# A nanobody at the surface of a Synechococcus cupin

The target is a cupin region from an unclassified Synechococcus: MAHLKLTKRAARLIRPEERSEALHLAGVDITPLVSTDQSADYEFGVISGQEGHGPPPHSHPWDETYFVLRGEVVFGVGRDEQAFTQGALVHVPAGERHWFRFDQPGETVVVTGGHRAFAMFKGLADVPDGSPAEDYLAVALRYGEEDRRDG

The starting nanobody, numbered sequentially along its chain: QVQLQESGGGLVQAGGSLRLSCTASGRLDDDTRMGWFRQAPGKEREFVATVSYDGSKTDYADSVKGRFTISRDNAKNTVYLQMNSLKPEDTAVYYCAAFGFHPEYGLVHGFYWGQGTQVTVSS

Modelled complex:
Amino acid sequence: MAHLKLTKRAARLIRPEERSEALHLAGVDITPLVSTDQSADYEFGVISGQEGHGPPPHSHPWDETYFVLRGEVVFGVGRDEQAFTQGALVHVPAGERHWFRFDQPGETVVVTGGHRAFAMFKGLADVPDGSPAEDYLAVALRYGEEDRRDG
Amino acid sequence: QVQLQESGGGLVQAGGSLRLSCTASGRLDDDTRMGWFRQAPGKEREFVATVSYDGSKTDYADSVKGRFTISRDNAKNTVYLQMNSLKPEDTAVYYCAAFGFHPEYGLVHGFYWGQGTQVTVSS
């Protein structure tokens, strides 16, 4: 065995029909394609949604970059609200409040950096509807809201 | 950006009471809850209580129900935790938090944390 053991992540060659199962969260479907299990630096997925669907205003401690693949997606960032179609890019820095809504059924790439966002999304999606707030908060404490100042 | 500052911790005998306060600097959106979490030595941080922006919805961990009461005063941008009938197992660092919670979307987001205040309950 070599003493230099790198974290080995396999390449992924994925046709659309080979994609992992989507998570349903915040009114949209999130399909993780590259997670922290496969990448040291970022996550890559696809969000798809129906007309009128999308998350309410929210924020998180990681960057998100969106690239619209099809349909029409309205993004709100700060006081800006604009509709975007195929080819548009929206970058949301960490901590920035944002929301989006599909005005036409569509799909967008989502890229996140430096965090286990898809693992947290899966944890939240797995909490049964009608669960008490503490069940959702336990997920957030585990994955998305770790205390970075604990030393 | 929101900064949170706790106060009111200290040493108290079992059966006693303490009132924690936490003041937020900056604007909180109307979807923002405030709450208290705690971390005992060698344990993970755990949920204690939350209250909605308008004060109408509260949630408590089972271990504190009936003993602790959370409230908020939006004019002072402050949340309170009244802790009665304290037990030695309530000993922990208590952290104030502000965060978004949208149960209809299954979404928790945007945590801000205070630095914590020590509560020690002697037997």
């Amino acid at each position: 065995m070599a003493h230099l053991k790198l974290t080995k992540r396999a390449a992924r060659l994925i046709r659309p029909e080979e994609r992992s199962e989507a998570l349903h969260l915040a009114g949209v479907d999130i399909t993780p394609l590259v997670s922290t299990d496969q990448s040291a630096d970022y996550e890559f997925g696809v969000i798809s949604g129906q007309e009128g669907h999308g998350p309410p205003p929210h924020s998180h401690p990681w960057d998100e970059t969106y690239f619209v693949l099809r349909g029409e997606v309205v993004f709100g960032v700060g006081r800006d609200e604009q509709a975007f179609t195929q080819g548009a890019l929206v970058h949301v820095p960490a901590g920035e409040r944002h929301w989006f809504r599909f005005d036409q059924p569509g799909e967008t790439v989502v890229v996140t950096g430096g965090h286990r966002a898809f693992a947290m999304f899966k944890g939240l999606a797995d909490v049964p509807d009608g669960s008490p707030a503490e069940d959702y908060l336990a997920v957030a404490l585990r994955y998305g809201e770790e205390d970075r100042r604990d030393g | 950006q929101v900064q949170l500052q706790e106060s009111g911790g200290g040493l108290v005998q079992a059966g006693g009471s303490l009132r924690l306060s936490c003041t937020a600097s900056g604007r909180l959106d109307d979807d923002t809850r405030m709450g208290w979490f705690r971390q005992a030595p060698g344990k993970e941080r755990e949920f204690v209580a939350t209250v909605s922006y308008d004060g109408s919805k509260t949630d408590y961990a089972d271990s504190v129900k009936g003993r602790f009461t959370i409230s908020r005063d939006n004019a002072k941008n402050t949340v309170y935790l009244q802790m009665n009938s304290l037990k030695p197992e309530d000993t922990a660092v208590y952290y104030c938090a502000a965060f978004g919670f949208h149960p209809e979307y299954g979404l928790v987001h945007g945590f801000y944390w205070g630095q914590g205040t020590q509560v020690t309950v002697s037997s």

Binding was never measured, and all structures and outcomes here are computed predictions.

## CDR3 position 106

The first candidate carried G106->V in the binder's CDR3, where the glycine only grazed target L25, L124 and Y136. The resulting interface was predicted to bind worse. Valine rested against all three residues, but binder V108 lost contact with target Y136. Greasy bulk alone apparently did not suit this site, and the starting design remained the current lead.

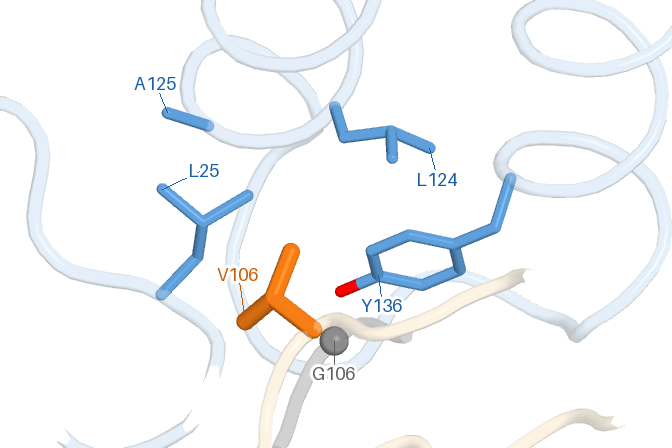
G106->V is shown near target L25, L124 and Y136, with the old side chain gray, the new one orange and target residues blue. The close-ups each come from a single predicted structure, whose polar contacts are dashed; the description keeps to bonds found in a majority of the models.

The next candidate replaced the same lightly touching glycine through G106->R. This variant gained predicted affinity and became the current lead. Arginine lay along target L25 and L124, hydrogen-bonded to the backbone of L124 and V127, and formed a salt bridge with D129. Its long stem probably satisfied the hydrophobic residues while delivering a charged tip to polar partners beyond them.

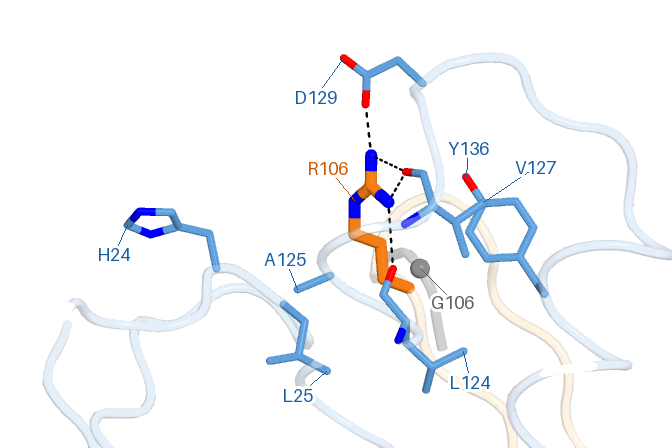
G106->R is shown with target L25, L124, V127 and D129.

R106->Y then exchanged that arginine, with its hydrogen bonds and salt bridge, for an aromatic residue. The modelled interaction was weakened, so arginine stayed. Tyrosine touched target L25, L124 and Y136, much as valine had, and made none of the polar bonds. This supported the inference that the site needed more than filling.

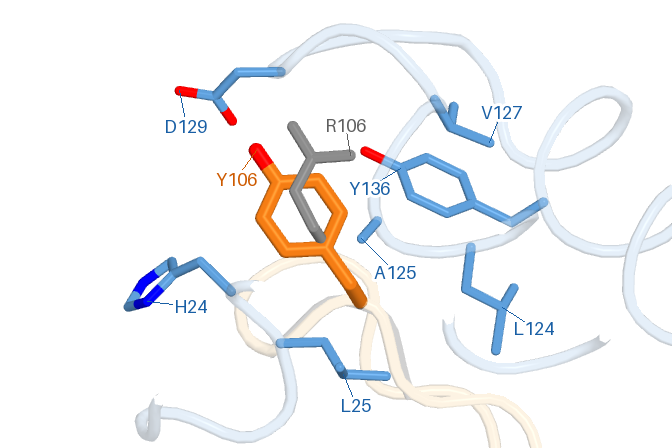
R106->Y is shown with target L25, L124, D129 and Y136.

## The target's R97 and neighboring contacts

In D29->Y + H109->Y, the CDR1 aspartate had formed a salt bridge with target R97, while the CDR3 histidine had touched target H58 and hydrogen-bonded to the S59 backbone. The change was predicted to help binding, and both substitutions entered the current lead. Binder Y29 kept contact with R97 without the salt bridge. Binder Y109 lay against target H58 and S59 and bonded to the P57 backbone. Tyrosine's broad ring and hydroxyl may have suited these loops, though neither substitution could be credited separately.

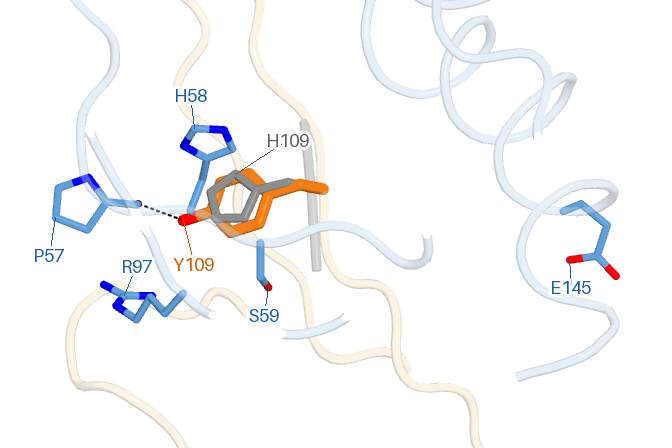
H109->Y is shown with target P57, H58, S59 and R97.

D31->E + F101->H + R106->M altered the remaining salt bridge to target R97, a phenylalanine touching target A133, Y136 and L137, and the arginine bonded to target L124, V127 and D129. The interface was predicted to bind far worse, and the candidate was dropped. Binder E31 kept its bridge, but H101 reached only target A133, and M106 touched target A125 and Y136 without polar bonds. Losing both helix coverage and the arginine's bonds plausibly explained the decline.

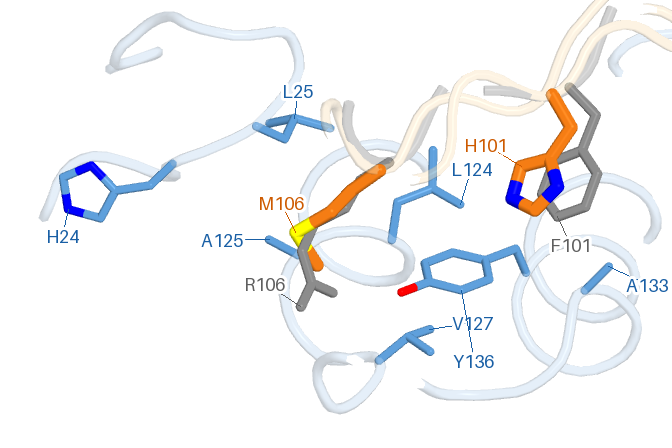
R106->M and F101->H are shown with target L124, A125, A133 and Y136.

## CDR3 between the target's helix and loops

V108->Y enlarged a valine that sat against target helix residues L137 and A140. The variant lost much of its predicted affinity, and valine was retained. Tyrosine kept both contacts and reached target M120, while binder Y105 lost target P55. The contacts did not clearly explain so large a loss, although the ring may have been too bulky for the loop to settle well.

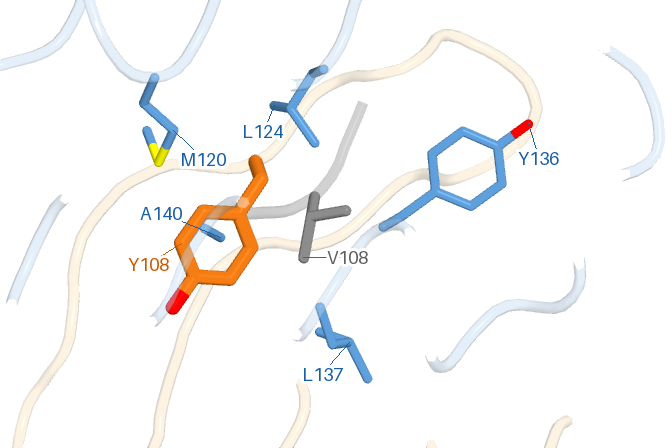
V108->Y is shown with target M120, L137 and A140.

F101->L + Y105->G replaced two rings. The first had covered target A133, Y136 and L137, and the second had lain across target A26, G27, P55 and P56. The computed interaction was greatly weakened, leaving the current lead unchanged. Leucine reached only A133, and glycine kept just the backbone hydrogen bond to A26. Lost surface contact was the likely cause, perhaps compounded by glycine's flexibility.

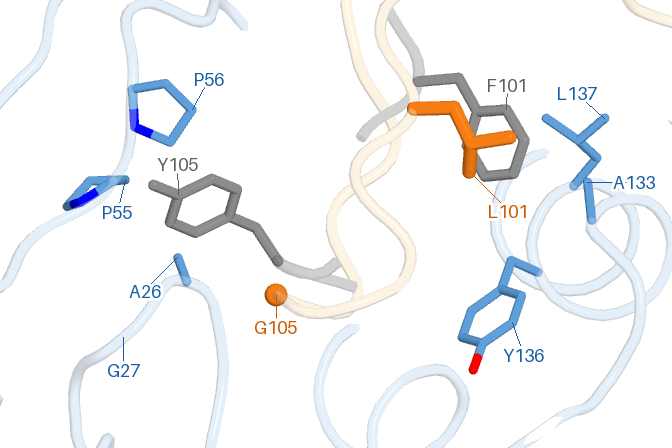
Y105->G and F101->L are shown with target A26, P56, A133 and Y136.

D59->E + V108->T lengthened a CDR2 aspartate touching target A133 and put a hydroxyl on the valine beside target L137 and A140. The change was predicted to hurt binding and was set aside. Glutamate still touched A133, but threonine kept only A140. Threonine resembles valine in shape, so its polarity may have been the drawback, though the glutamate could also have contributed.

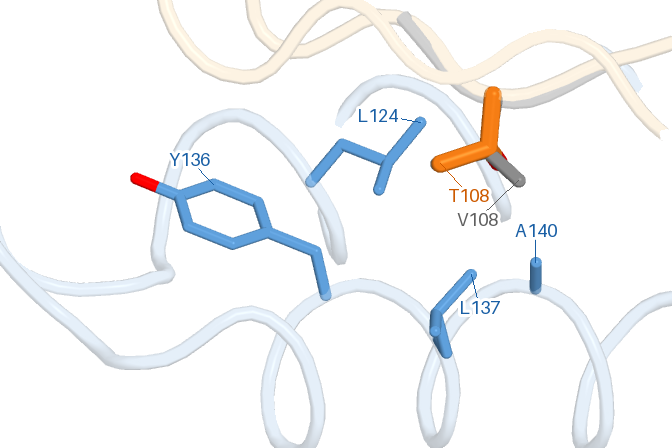
V108->T is shown with target Y136, L137 and A140.

Y105->R + R106->K + G110->M changed the ring lying over target A26, G27, P55 and P56, the arginine paired with target D129, and a glycine that brushed target S59. The modelled interface bound worse, and the current lead stood. Binder R105 bonded to the target's G54 backbone but lost G27 and P55. Binder K106 kept the salt bridge and bonded to the backbone of target A125 and V127, while M110 touched target S59, H60 and P61. Keeping the charge at 106 was not enough in this combination, but the contacts singled out no cause.

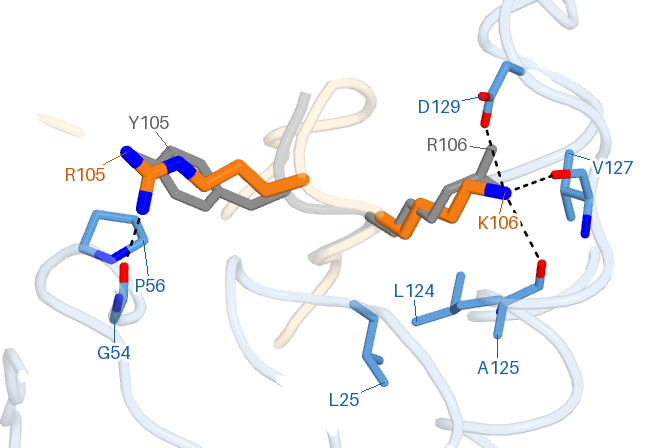
R106->K and Y105->R are shown with target G54, P56, V127 and D129.

Y29->W + L107->Y enlarged the tyrosine against target R97 and the leucine against target P56 and H58. Predicted affinity fell sharply, so neither was kept. Tryptophan still touched R97, while the new tyrosine kept H58 and traded P56 for target L124. Binder R106 lost its side-by-side contact with L124, and binder Y109 lost its bond to target P57. The extra bulk at 107 may have disturbed its neighbors.

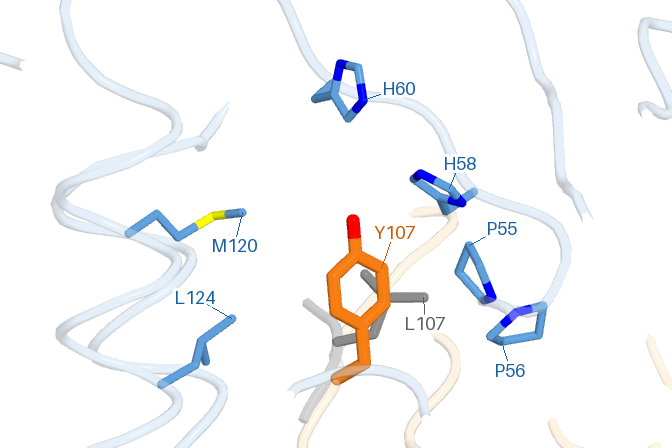
L107->Y is shown with target P56, H58 and L124.

V108->Y + Y109->F + Y112->N changed the valine beside target L137 and A140, the tyrosine bonded to the target's P57 backbone, and a tyrosine with no lasting target contact. The predicted interaction was much weakened, and the candidate was discarded. Binder F109 still touched target H58 and S59 but lost the hydrogen bond, and N112 made no steady contact. Binder Y108 met target Y136 and L137, while binder F101 lost A133 and Y136. Since V108->Y had done badly alone, crowding there was a reasonable suspect.

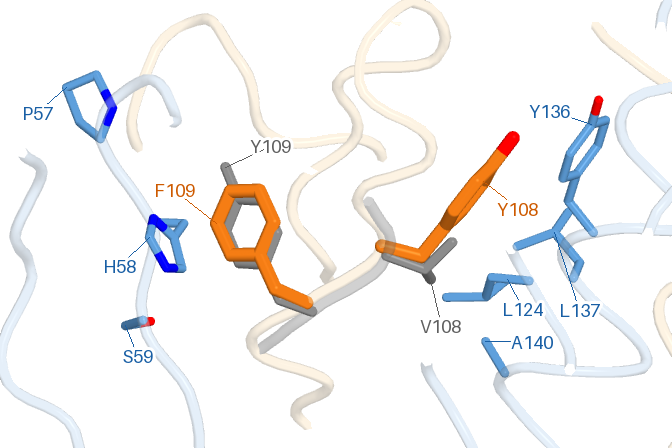
V108->Y and Y109->F are shown with target P57, H58, Y136 and L137.

## Contacts across CDR1, CDR2 and CDR3

R33->Y + K57->S + H102->Y replaced two basic residues lacking steady target contacts and a histidine that touched target P56. The change was predicted to help binding, and all three passed into the current lead. Binder Y33 and S57 made no steady contacts either, but Y102 kept P56 and added a hydrogen bond to the target's P57 backbone. Binder D59 also gained bonds to the backbone of target A133 and E134, despite nearing E134's negative charge. These bonds may have supplied the gain, though indirect effects of the other two substitutions could not be excluded.

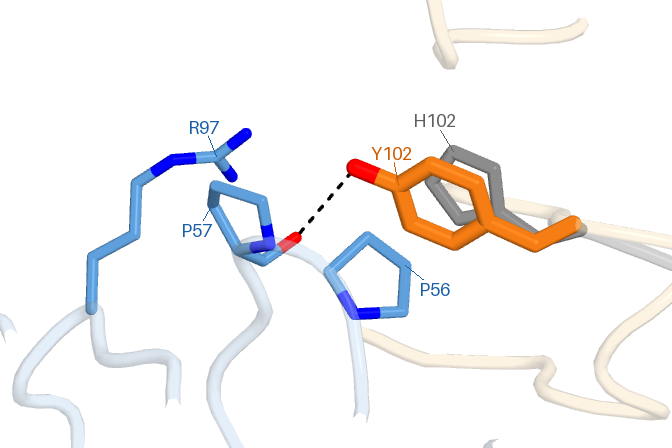
H102->Y is shown with target P56, P57 and R97.

D31->K + D59->T + Y109->R altered the salt bridge to target R97, the aspartate bonded to target A133 and E134, and a tyrosine that now touched target H58 and S59 and hydrogen-bonded to R97. The interface was predicted to bind far worse, and none was adopted. The binder shifted on the target. Its K31 had no steady contact, R109 only skimmed target H58, and T59 bonded to target E134 but lost A133. Placing positive charges where two partners of R97 had been was probably unfavorable.

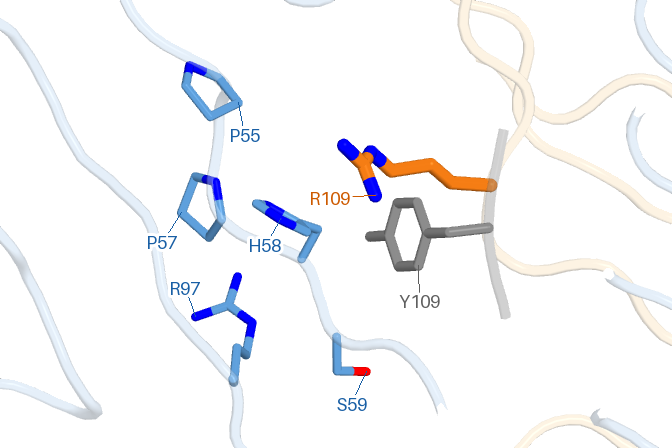
Y109->R is shown with target H58, S59 and R97.

Y29->R + D59->W replaced the ring against target R97 and that same hydrogen-bonding aspartate. The variant lost a great deal of predicted affinity, and the current lead held. Binder R29 brought a like charge close to R97, while W59 touched target A133 without the backbone bonds. Repulsion, the missing bonds, or both could have been responsible.

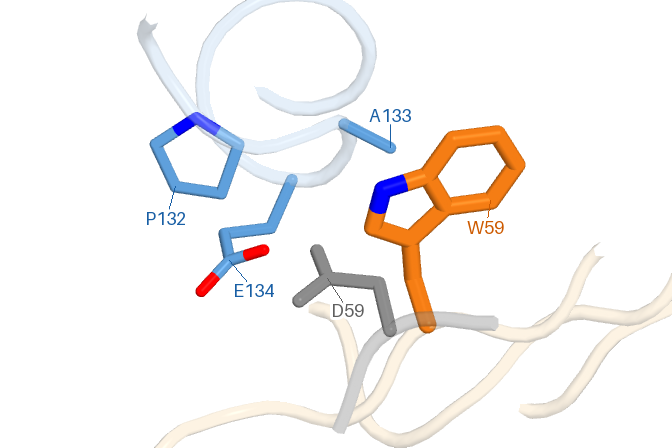
D59->W is shown with target P132, A133 and E134.

F99->V + Y102->M + Y105->V removed rings that had met target L137, target P56 and P57, and target A26, G27 and P56, respectively. The computed interaction was greatly weakened, and the candidate was not kept. Binder V99 touched target L137 and L141, M102 lost the P57 bond, and V105 kept its partners and added a backbone bond to G27. However, the binder moved, losing the bridge from its D31 to target R97 and its F47 contacts with target E134 and L137. The rings may have helped hold its orientation.

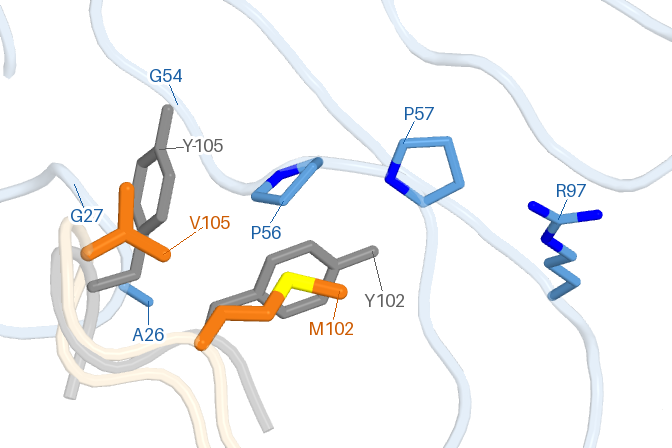
Y105->V and Y102->M are shown with target A26, G27, P56 and P57.

## What this target wants

The best design carried D29->Y + R33->Y + K57->S + H102->Y + G106->R + H109->Y. It was predicted to bind far better than the start, with a confidently modelled interface.

Its sequence was: QVQLQESGGGLVQAGGSLRLSCTASGRLYDDTYMGWFRQAPGKEREFVATVSYDGSSTDYADSVKGRFTISRDNAKNTVYLQMNSLKPEDTAVYYCAAFGFYPEYRLVYGFYWGQGTQVTVSS

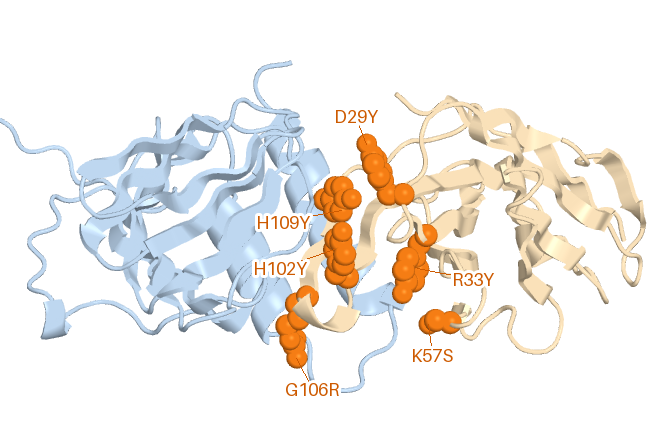
The final complex is shown with the target pale blue, the binder pale orange and side chains that differ from the start as orange spheres.

The predictions favored arginine at binder position 106, reaching target D129 and the backbone of L124 and V127, over valine or tyrosine. They also favored compact valine over tyrosine at 108. These were the clearest lessons, because single substitutions tested them.

Evidence elsewhere came from combinations. It favored binder phenylalanines at 99 and 101 against the target helix, leucine at 107 beside target H58, and tyrosines at 102, 105 and 109 along the target loops. Binder D59 supplied bonds to the target backbone, and Y29 and D31 suited target R97. The framework's F37, F47 and W113, never varied, covered target L137 and L141, while its R45 paired with target E145.

The predictions argued against positive charge facing target R97, extra bulk at binder 107 or 108, and stripping CDR3 of its aromatic rings.